# A nanobody against a HicB family antitoxin

The target is a type II toxin-antitoxin system HicB family antitoxin from *Nitrososphaera* sp.

Target sequence: MPVKVGKKTYTARVHHDKKEKYAYSGKCVELPAAITAGRTMDELKKNMKEAIQLVLKATKDVPSKPQLA

Starting nanobody: QVQLQESGGGLVQPGGSLRLSCAASGSSEIPPYMGWYRQDPGKGRELVALINKYGRTLYAGSVKGRFTISRDNAKNTVYLEMSSLKPEDTAVYYCNADDGFDPEDSTEFWGQGTQVTVSS

Structure prediction before any mutation:
């Protein structure tokens, strides 16, 4: 399942388990920390976009490097 | 321009608890992201916790299960509830906000930092 975030497209692996309330689960191939689920495929895609955005925010370089002397 | 004001830091014994607060001002819209980073002297800054405006959270592995991030969108304030504190949690804690969801089209804002010291 492709998921577009900004200018890049990410790949989500989807698993469907009919026995679960959240029957659709996904993990981003490029960003393994982006893991989520949904009741429908549409909900999973929305949740995966948010999970990818959050992981990208978490890994964004920040200007902390000169250390406080 | 978003301005961030932290509070709630201090000295606490191991196993203790603290609650950090960070109020955002200077924007007509709530920031898509708010969060907490921490930094030891002479080391790089590390992520502690993030929350988006819809309530989705992400935690560093070292704090998961001990720390809880939350936000009150009406007050434009983010909180970090810290429990089971360890000496390794000693750091300056920085509030962070981001005004965009997409990494290419966003600006980050930082607070001044609040010291948390965990020592007997």
């Amino acid at each position: 399942m492709p998921v577009k975030v900004g200018k890049k497209t990410y790949t989500a692996r989807v698993h469907h388990d009919k026995k679960e309330k959240y029957a659709y689960s996904g993990k981003c191939v490029e960003l393994p920390a982006a893991i989520t689920a949904g009741r429908t495929m549409d909900e999973l895609k929305k949740n995966m976009k948010e999970a990818i955005q959050l992981v990208l925010k978490a890994t964004k370089d920040v200007p902390s490097k000169p250390q406080l002397a | 321009q978003v301005q961030l004001q932290e509070s709630g830091g201090g000295l606490v014994q191991p196993g203790g608890s603290l609650r950090l607060s960070c109020a955002a001002s200077g924007s007509s819209e709530i920031p898509p992201y708010m969060g907490w980073y921490r930094q030891d002297p002479g080391k790089g800054r590390e992520l502690v916790a993030l929350i988006n405006k819809y309530g989705r959270t992400l935690y560093a592995g070292s704090v998961k299960g001990r720390f809880t991030i939350s936000r009150d969108n009406a007050k434009n304030t983010v909180y970090l509830e810290m429990s089971s504190l360890k000496p390794e949690d000693t750091a300056v804690y920085y509030c962070n906000a981001d005004d965009g969801f997409d990494p290419e089209d966003s600006t980050e804002f930082w607070g001044q930092g609040t010291q948390v010291t965990v020592s007997s």

All structures and binding effects described here come from computation, not from experiment. Residues are numbered sequentially along each chain, without an antibody numbering scheme.

The site centres on a target helix, where nonpolar L54, V55, L56 and A58 lie among E50, Q53 and K57, with K60 just beyond. The nanobody covers the nonpolar residues with Y33 in CDR1, L50 and L58 in CDR2, and P103 in CDR3. Its R56 pairs with target E50, and its D98 and E108 with both target lysines. Below, residues belong to the nanobody unless assigned to the target.

## Y33→Q, L50→V, N96→D and D102→W

This mutant is predicted to bind worse than the start. Y33 and L50 originally share target L54 and K57, while N96 hydrogen-bonds to that lysine and D102 to the backbone of target G6. Glutamine and valine may thin the nonpolar cover, but the mutant has no reliable pose to confirm this.

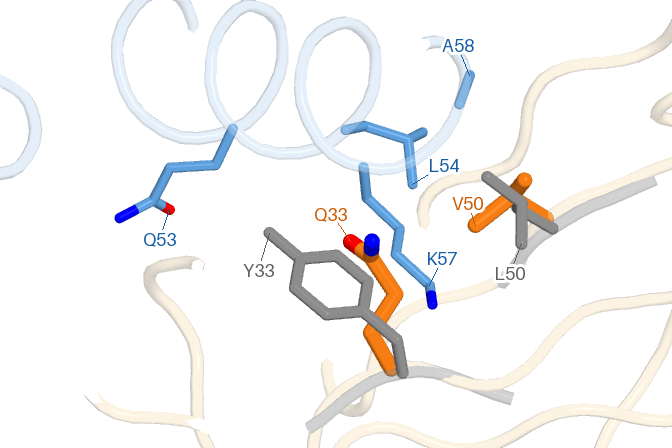
Y33→Q and L50→V are overlaid on the earlier pose, with old side chains gray, new ones orange, and target Q53, L54, K57 and A58 blue. Each close-up shows one of several predicted models, with close polar atoms joined by dashes; the text goes by what most predictions agree on, which may be fewer bonds.

## N52→K

Lysine at this CDR2 position lowers predicted affinity. N52 only grazes target E50, and the mutant cannot be placed with confidence. A nearby acid is evidently not enough to favor lysine, whose length may be hard to accommodate.

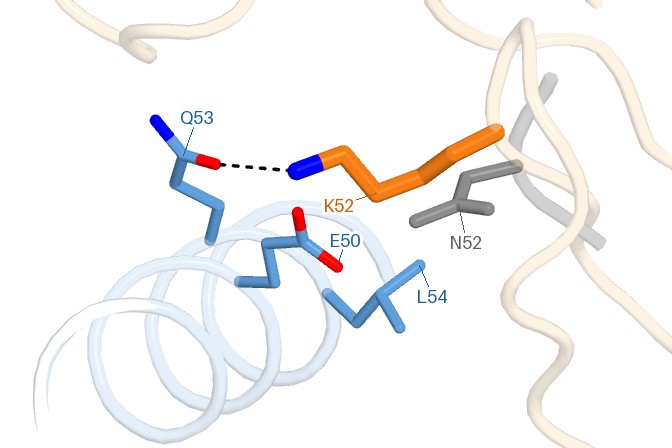
N52→K is shown with target E50, Q53 and L54.

## R56→G and F101→Y

The pair is predicted to weaken binding. Besides forming its salt bridge, R56 lies against target N47, A51 and L54, while F101 in CDR3 rests on target Q53. Glycine cannot supply arginine's contacts, a plausible cost, although the new binding geometry is uncertain.

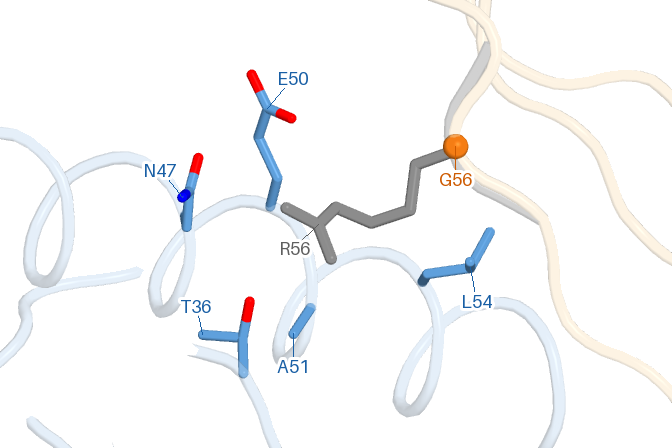
R56→G is overlaid on the earlier pose beside target N47, E50, A51 and L54.

## R56→P and E108→L

These replacements are predicted to be deleterious, so the start remains the best design so far. They remove charged partners of target E50, K57 and K60. No dependable pose emerges, and the two effects cannot be separated.

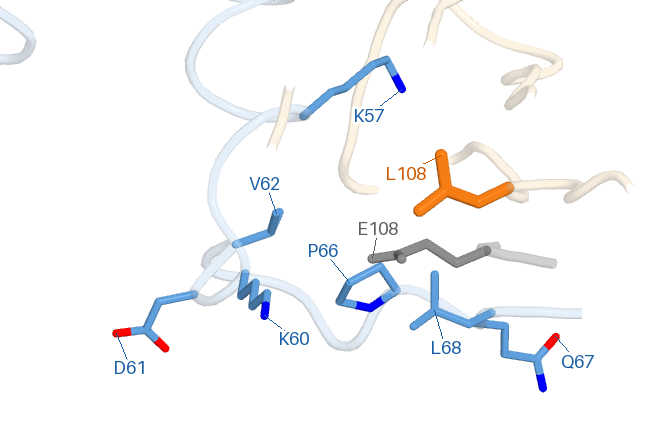
E108→L appears with target residues including K57, K60 and V62.

## Y33→F, L58→Y, P103→V and E108→D

Predicted affinity is higher, and all four replacements are carried forward. F33 gives up a hydrogen bond to the backbone of target Q53 but keeps its ring against target Q53, L54 and K57. Y58 covers target L54 and A58, and the shorter D108 retains both salt bridges.

Where proline meets only target L56, V103 also reaches target K57 and K60, and its backbone hydrogen-bonds to the latter. Elsewhere, Y54 gains contact with target E50 and R45 loses target V62. Broader CDR3 packing may contribute, but no replacement is tested alone.

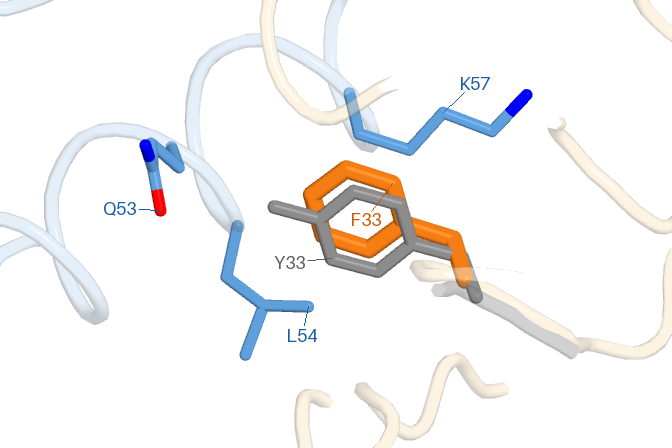
Y33→F is shown against target Q53, L54 and K57.

## Y54→D, R56→K, D98→S and D108→K

This mutant is predicted to bind more weakly than the best design so far. It adopts a different pose, in which K56 pairs with target D61 instead of E50 and the other new residues make little contact. Placing an acid near target E50 and a base near target K57 and K60 probably disfavors the original arrangement.

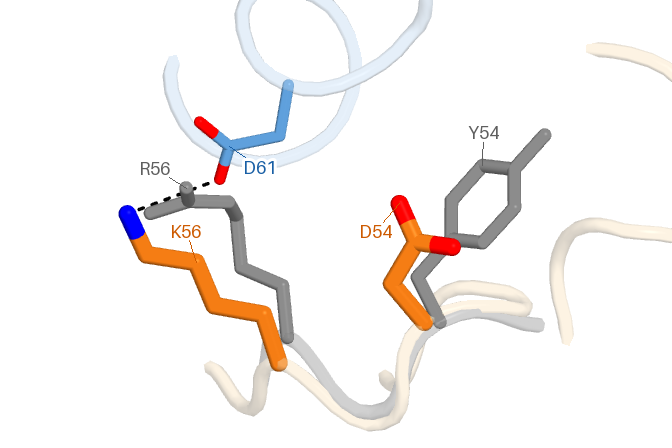
R56→K and Y54→D are shown near target D61, with the earlier nanobody overlaid on the new pose.

## F33→Q

Glutamine here is predicted to weaken binding greatly. It removes the ring lying across target Q53, L54 and K57, and no convincing pose remains. This isolated replacement suggests that a flexible polar chain cannot substitute for a broad aromatic face.

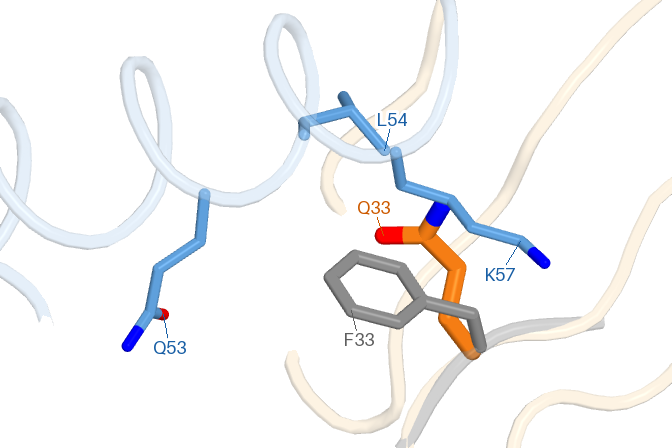
F33→Q is overlaid on the earlier pose with target Q53, L54 and K57.

## D98→A

Alanine at this CDR3 position is predicted to be beneficial and is kept. D98 forms salt bridges with target K57 and K60, whereas A98 merely brushes the former; the V103 backbone hydrogen bond also disappears. These losses do not explain the gain. Possibly, with D108 already serving both lysines, a second carboxylate costs more to desolvate than it returns.

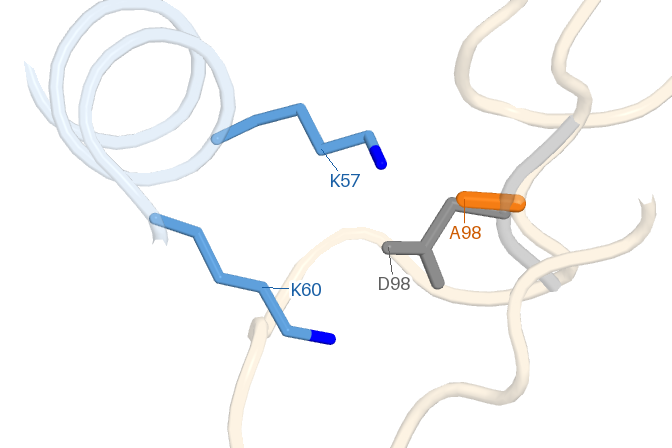
D98→A is shown beside target K57 and K60.

## N52→K, R56→H, T57→M and D102→T

Predicted affinity is much lower for this combination. N52, T57 and D102 touch the target only lightly, but R56 hydrogen-bonds to target T36, pairs with target E50 and covers target L54. Histidine, shorter and mostly neutral, is unlikely to do the same, and K52 is already unfavorable alone. The mutant's pose is unresolved.

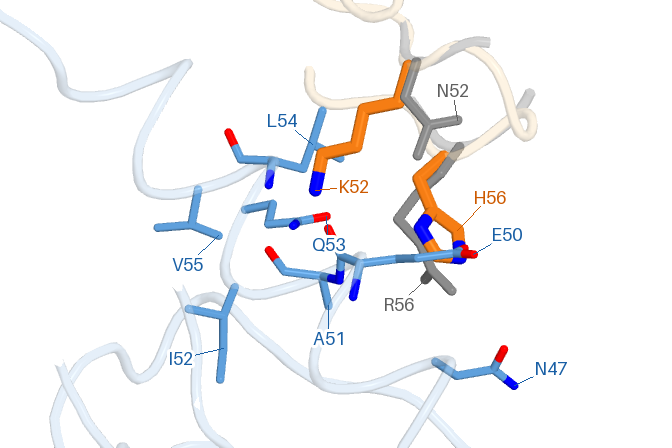
R56→H and N52→K are overlaid on the earlier pose near target N47, E50 and L54.

## P31→L and Y54→N

This mutant is predicted to bind more tightly and becomes the best design so far. In CDR2, N54 exchanges tyrosine's packing against target E50 for a hydrogen bond, as suits an amide facing a carboxylate. D102 also gains a hydrogen bond to target Q53. Position 31 in CDR1 makes no lasting contact either way, although it could influence loop shape.

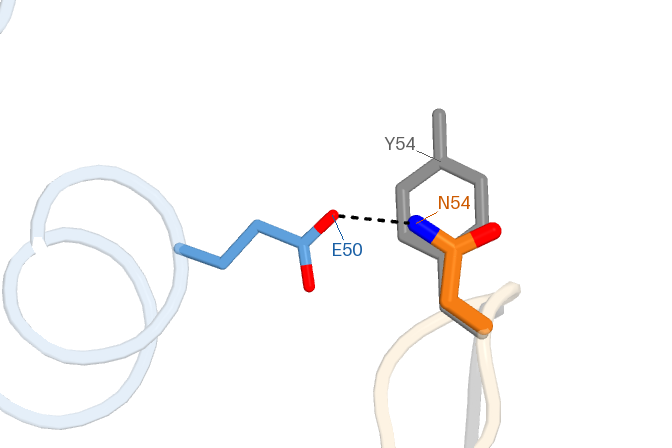
Y54→N is shown with target E50.

## R56→P and Y58→R

Together these are predicted to be strongly deleterious. P56 still touches target E50 and L54 but lacks arginine's salt bridge and its hydrogen bond to the backbone of target N47. R58 only skims target L54, V55 and A58, a nonpolar patch that probably suits tyrosine's ring better than a charge. D102 loses its hydrogen bond too.

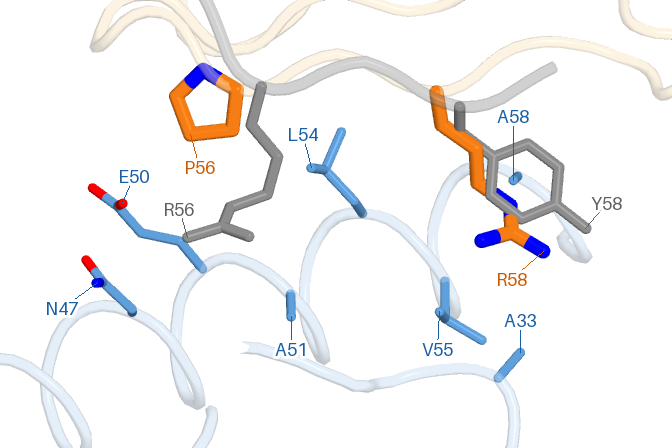
R56→P and Y58→R appear with target N47, E50, L54, V55 and A58.

## L50→G, F101→H, D102→E and D108→G

The mutant is predicted to bind far worse. The glycines remove leucine's packing against target L54, K57 and A58 and aspartate's two salt bridges. Those losses look more serious than the changes at 101 and 102, beside target Q53, but without a trustworthy pose this remains an inference.

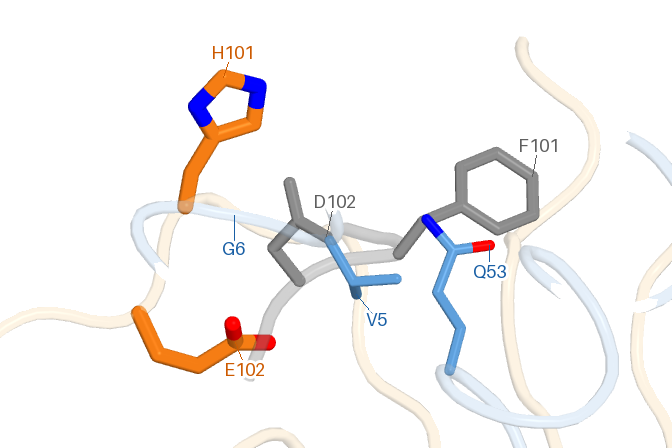
D102→E and F101→H are overlaid on the earlier pose near target V5, G6 and Q53.

## N96→L and F101→E

These CDR3 replacements are predicted to strengthen binding, and both are retained. L96 trades a hydrogen bond to target K57 for packing, plausibly exploiting the hydrocarbon portion of lysine. E101, like phenylalanine, hardly meets target Q53. The gain comes despite the loss of salt bridges from R56 to target E50 and from D108 to target K60.

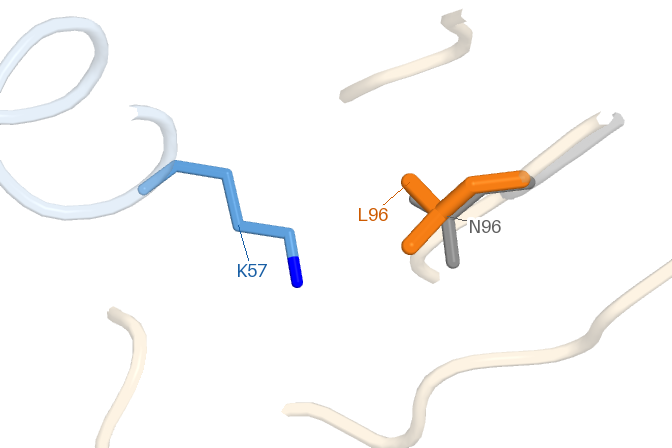
N96→L is shown beside target K57.

## F33→V, T57→W, Y58→I and E101→Y

Predicted affinity falls sharply. V33 no longer reaches target Q53, I58 loses target A58, and bulky W57 makes only glancing contact. The pose shifts, separating framework Q39 and R45 from target S64 and P66. New contacts, including Y101 against target Q53, apparently cannot compensate.

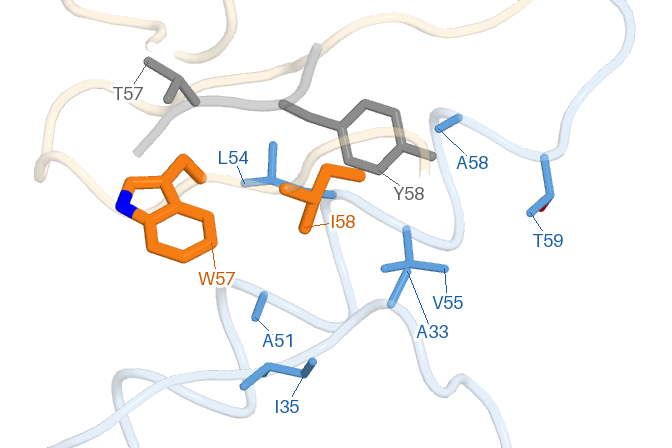
Y58→I and T57→W appear with target I35, L54, V55 and A58.

## F33→G

With glycine here, the nanobody is predicted to bind far more weakly. No side chain remains to cover target Q53, L54 and K57, and no reliable pose is found. As with glutamine, the missing ring is the likely cause.

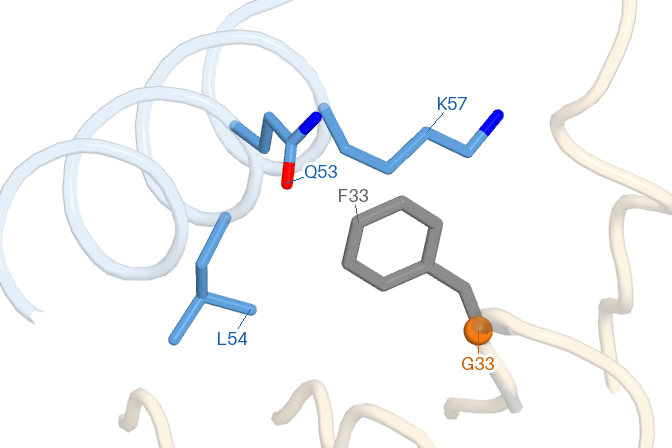
F33→G is overlaid on the earlier pose beside target Q53, L54 and K57.

## L50→F and Y58→I

This pair gives much lower predicted affinity. F50 meets the same residues as leucine, while I58 again misses target A58. Several polar contacts form, including the R56 salt bridge, but L96 leaves target K57, and Q39 and R45 lose target S64 and P66. The reshaped CDR2 surface may seat the helix less well.

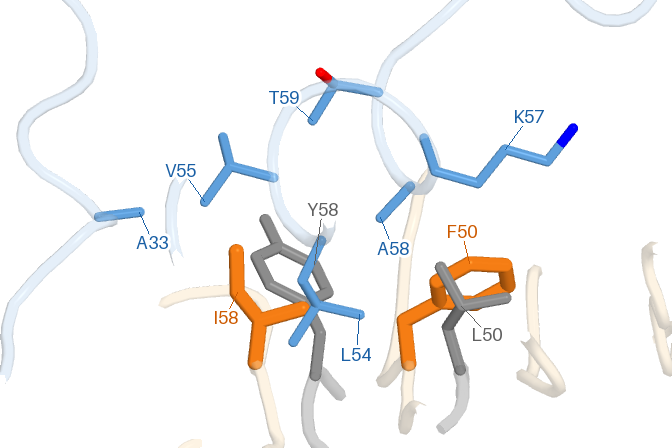
Y58→I and L50→F are shown with target L54, V55, K57 and A58.

## The final design and the target's preferences

The best design overall carries P31→L, Y33→F, Y54→N, L58→Y, N96→L, D98→A, F101→E, P103→V and E108→D. It is predicted to bind far better than the start, with a confidently modelled interface.

Final sequence: QVQLQESGGGLVQPGGSLRLSCAASGSSEILPFMGWYRQDPGKGRELVALINKNGRTYYAGSVKGRFTISRDNAKNTVYLEMSSLKPEDTAVYYCLAADGEDVEDSTDFWGQGTQVTVSS

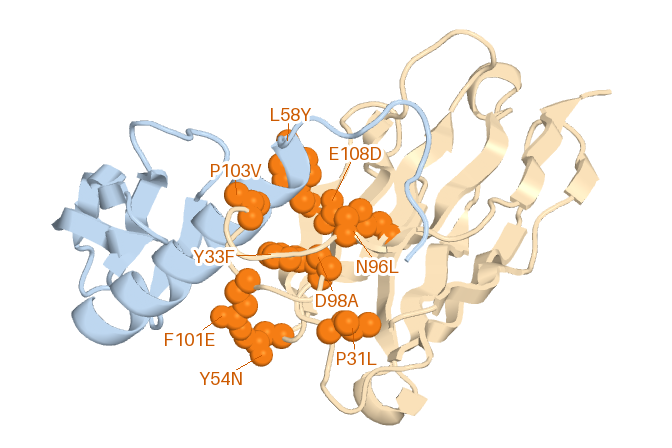
The final complex shows the target in pale blue and the nanobody in pale orange, with replaced side chains as orange spheres.

The predictions favor a nonpolar cover over target L54, K57 and A58. An aromatic ring at 33 has the clearest support. Leucines at 50 and 96, tyrosine at 58 and valine at 103 complete the cover, although their evidence comes from combined replacements. Framework Y37, R45, Y94 and W110 extend it onto target V62 and P66.

Around this core, the predictions favor selected polar partners: N54 for target E50, the long R56 for target T36 and N47, and an acid at 108 for target K57. More salt bridges are not necessarily better, since alanine is preferred to aspartate at 98. The models argue against losing the ring at 33, placing lysine at 52, and combinations that resize L50, replace R56 or remove the negative charge at 108.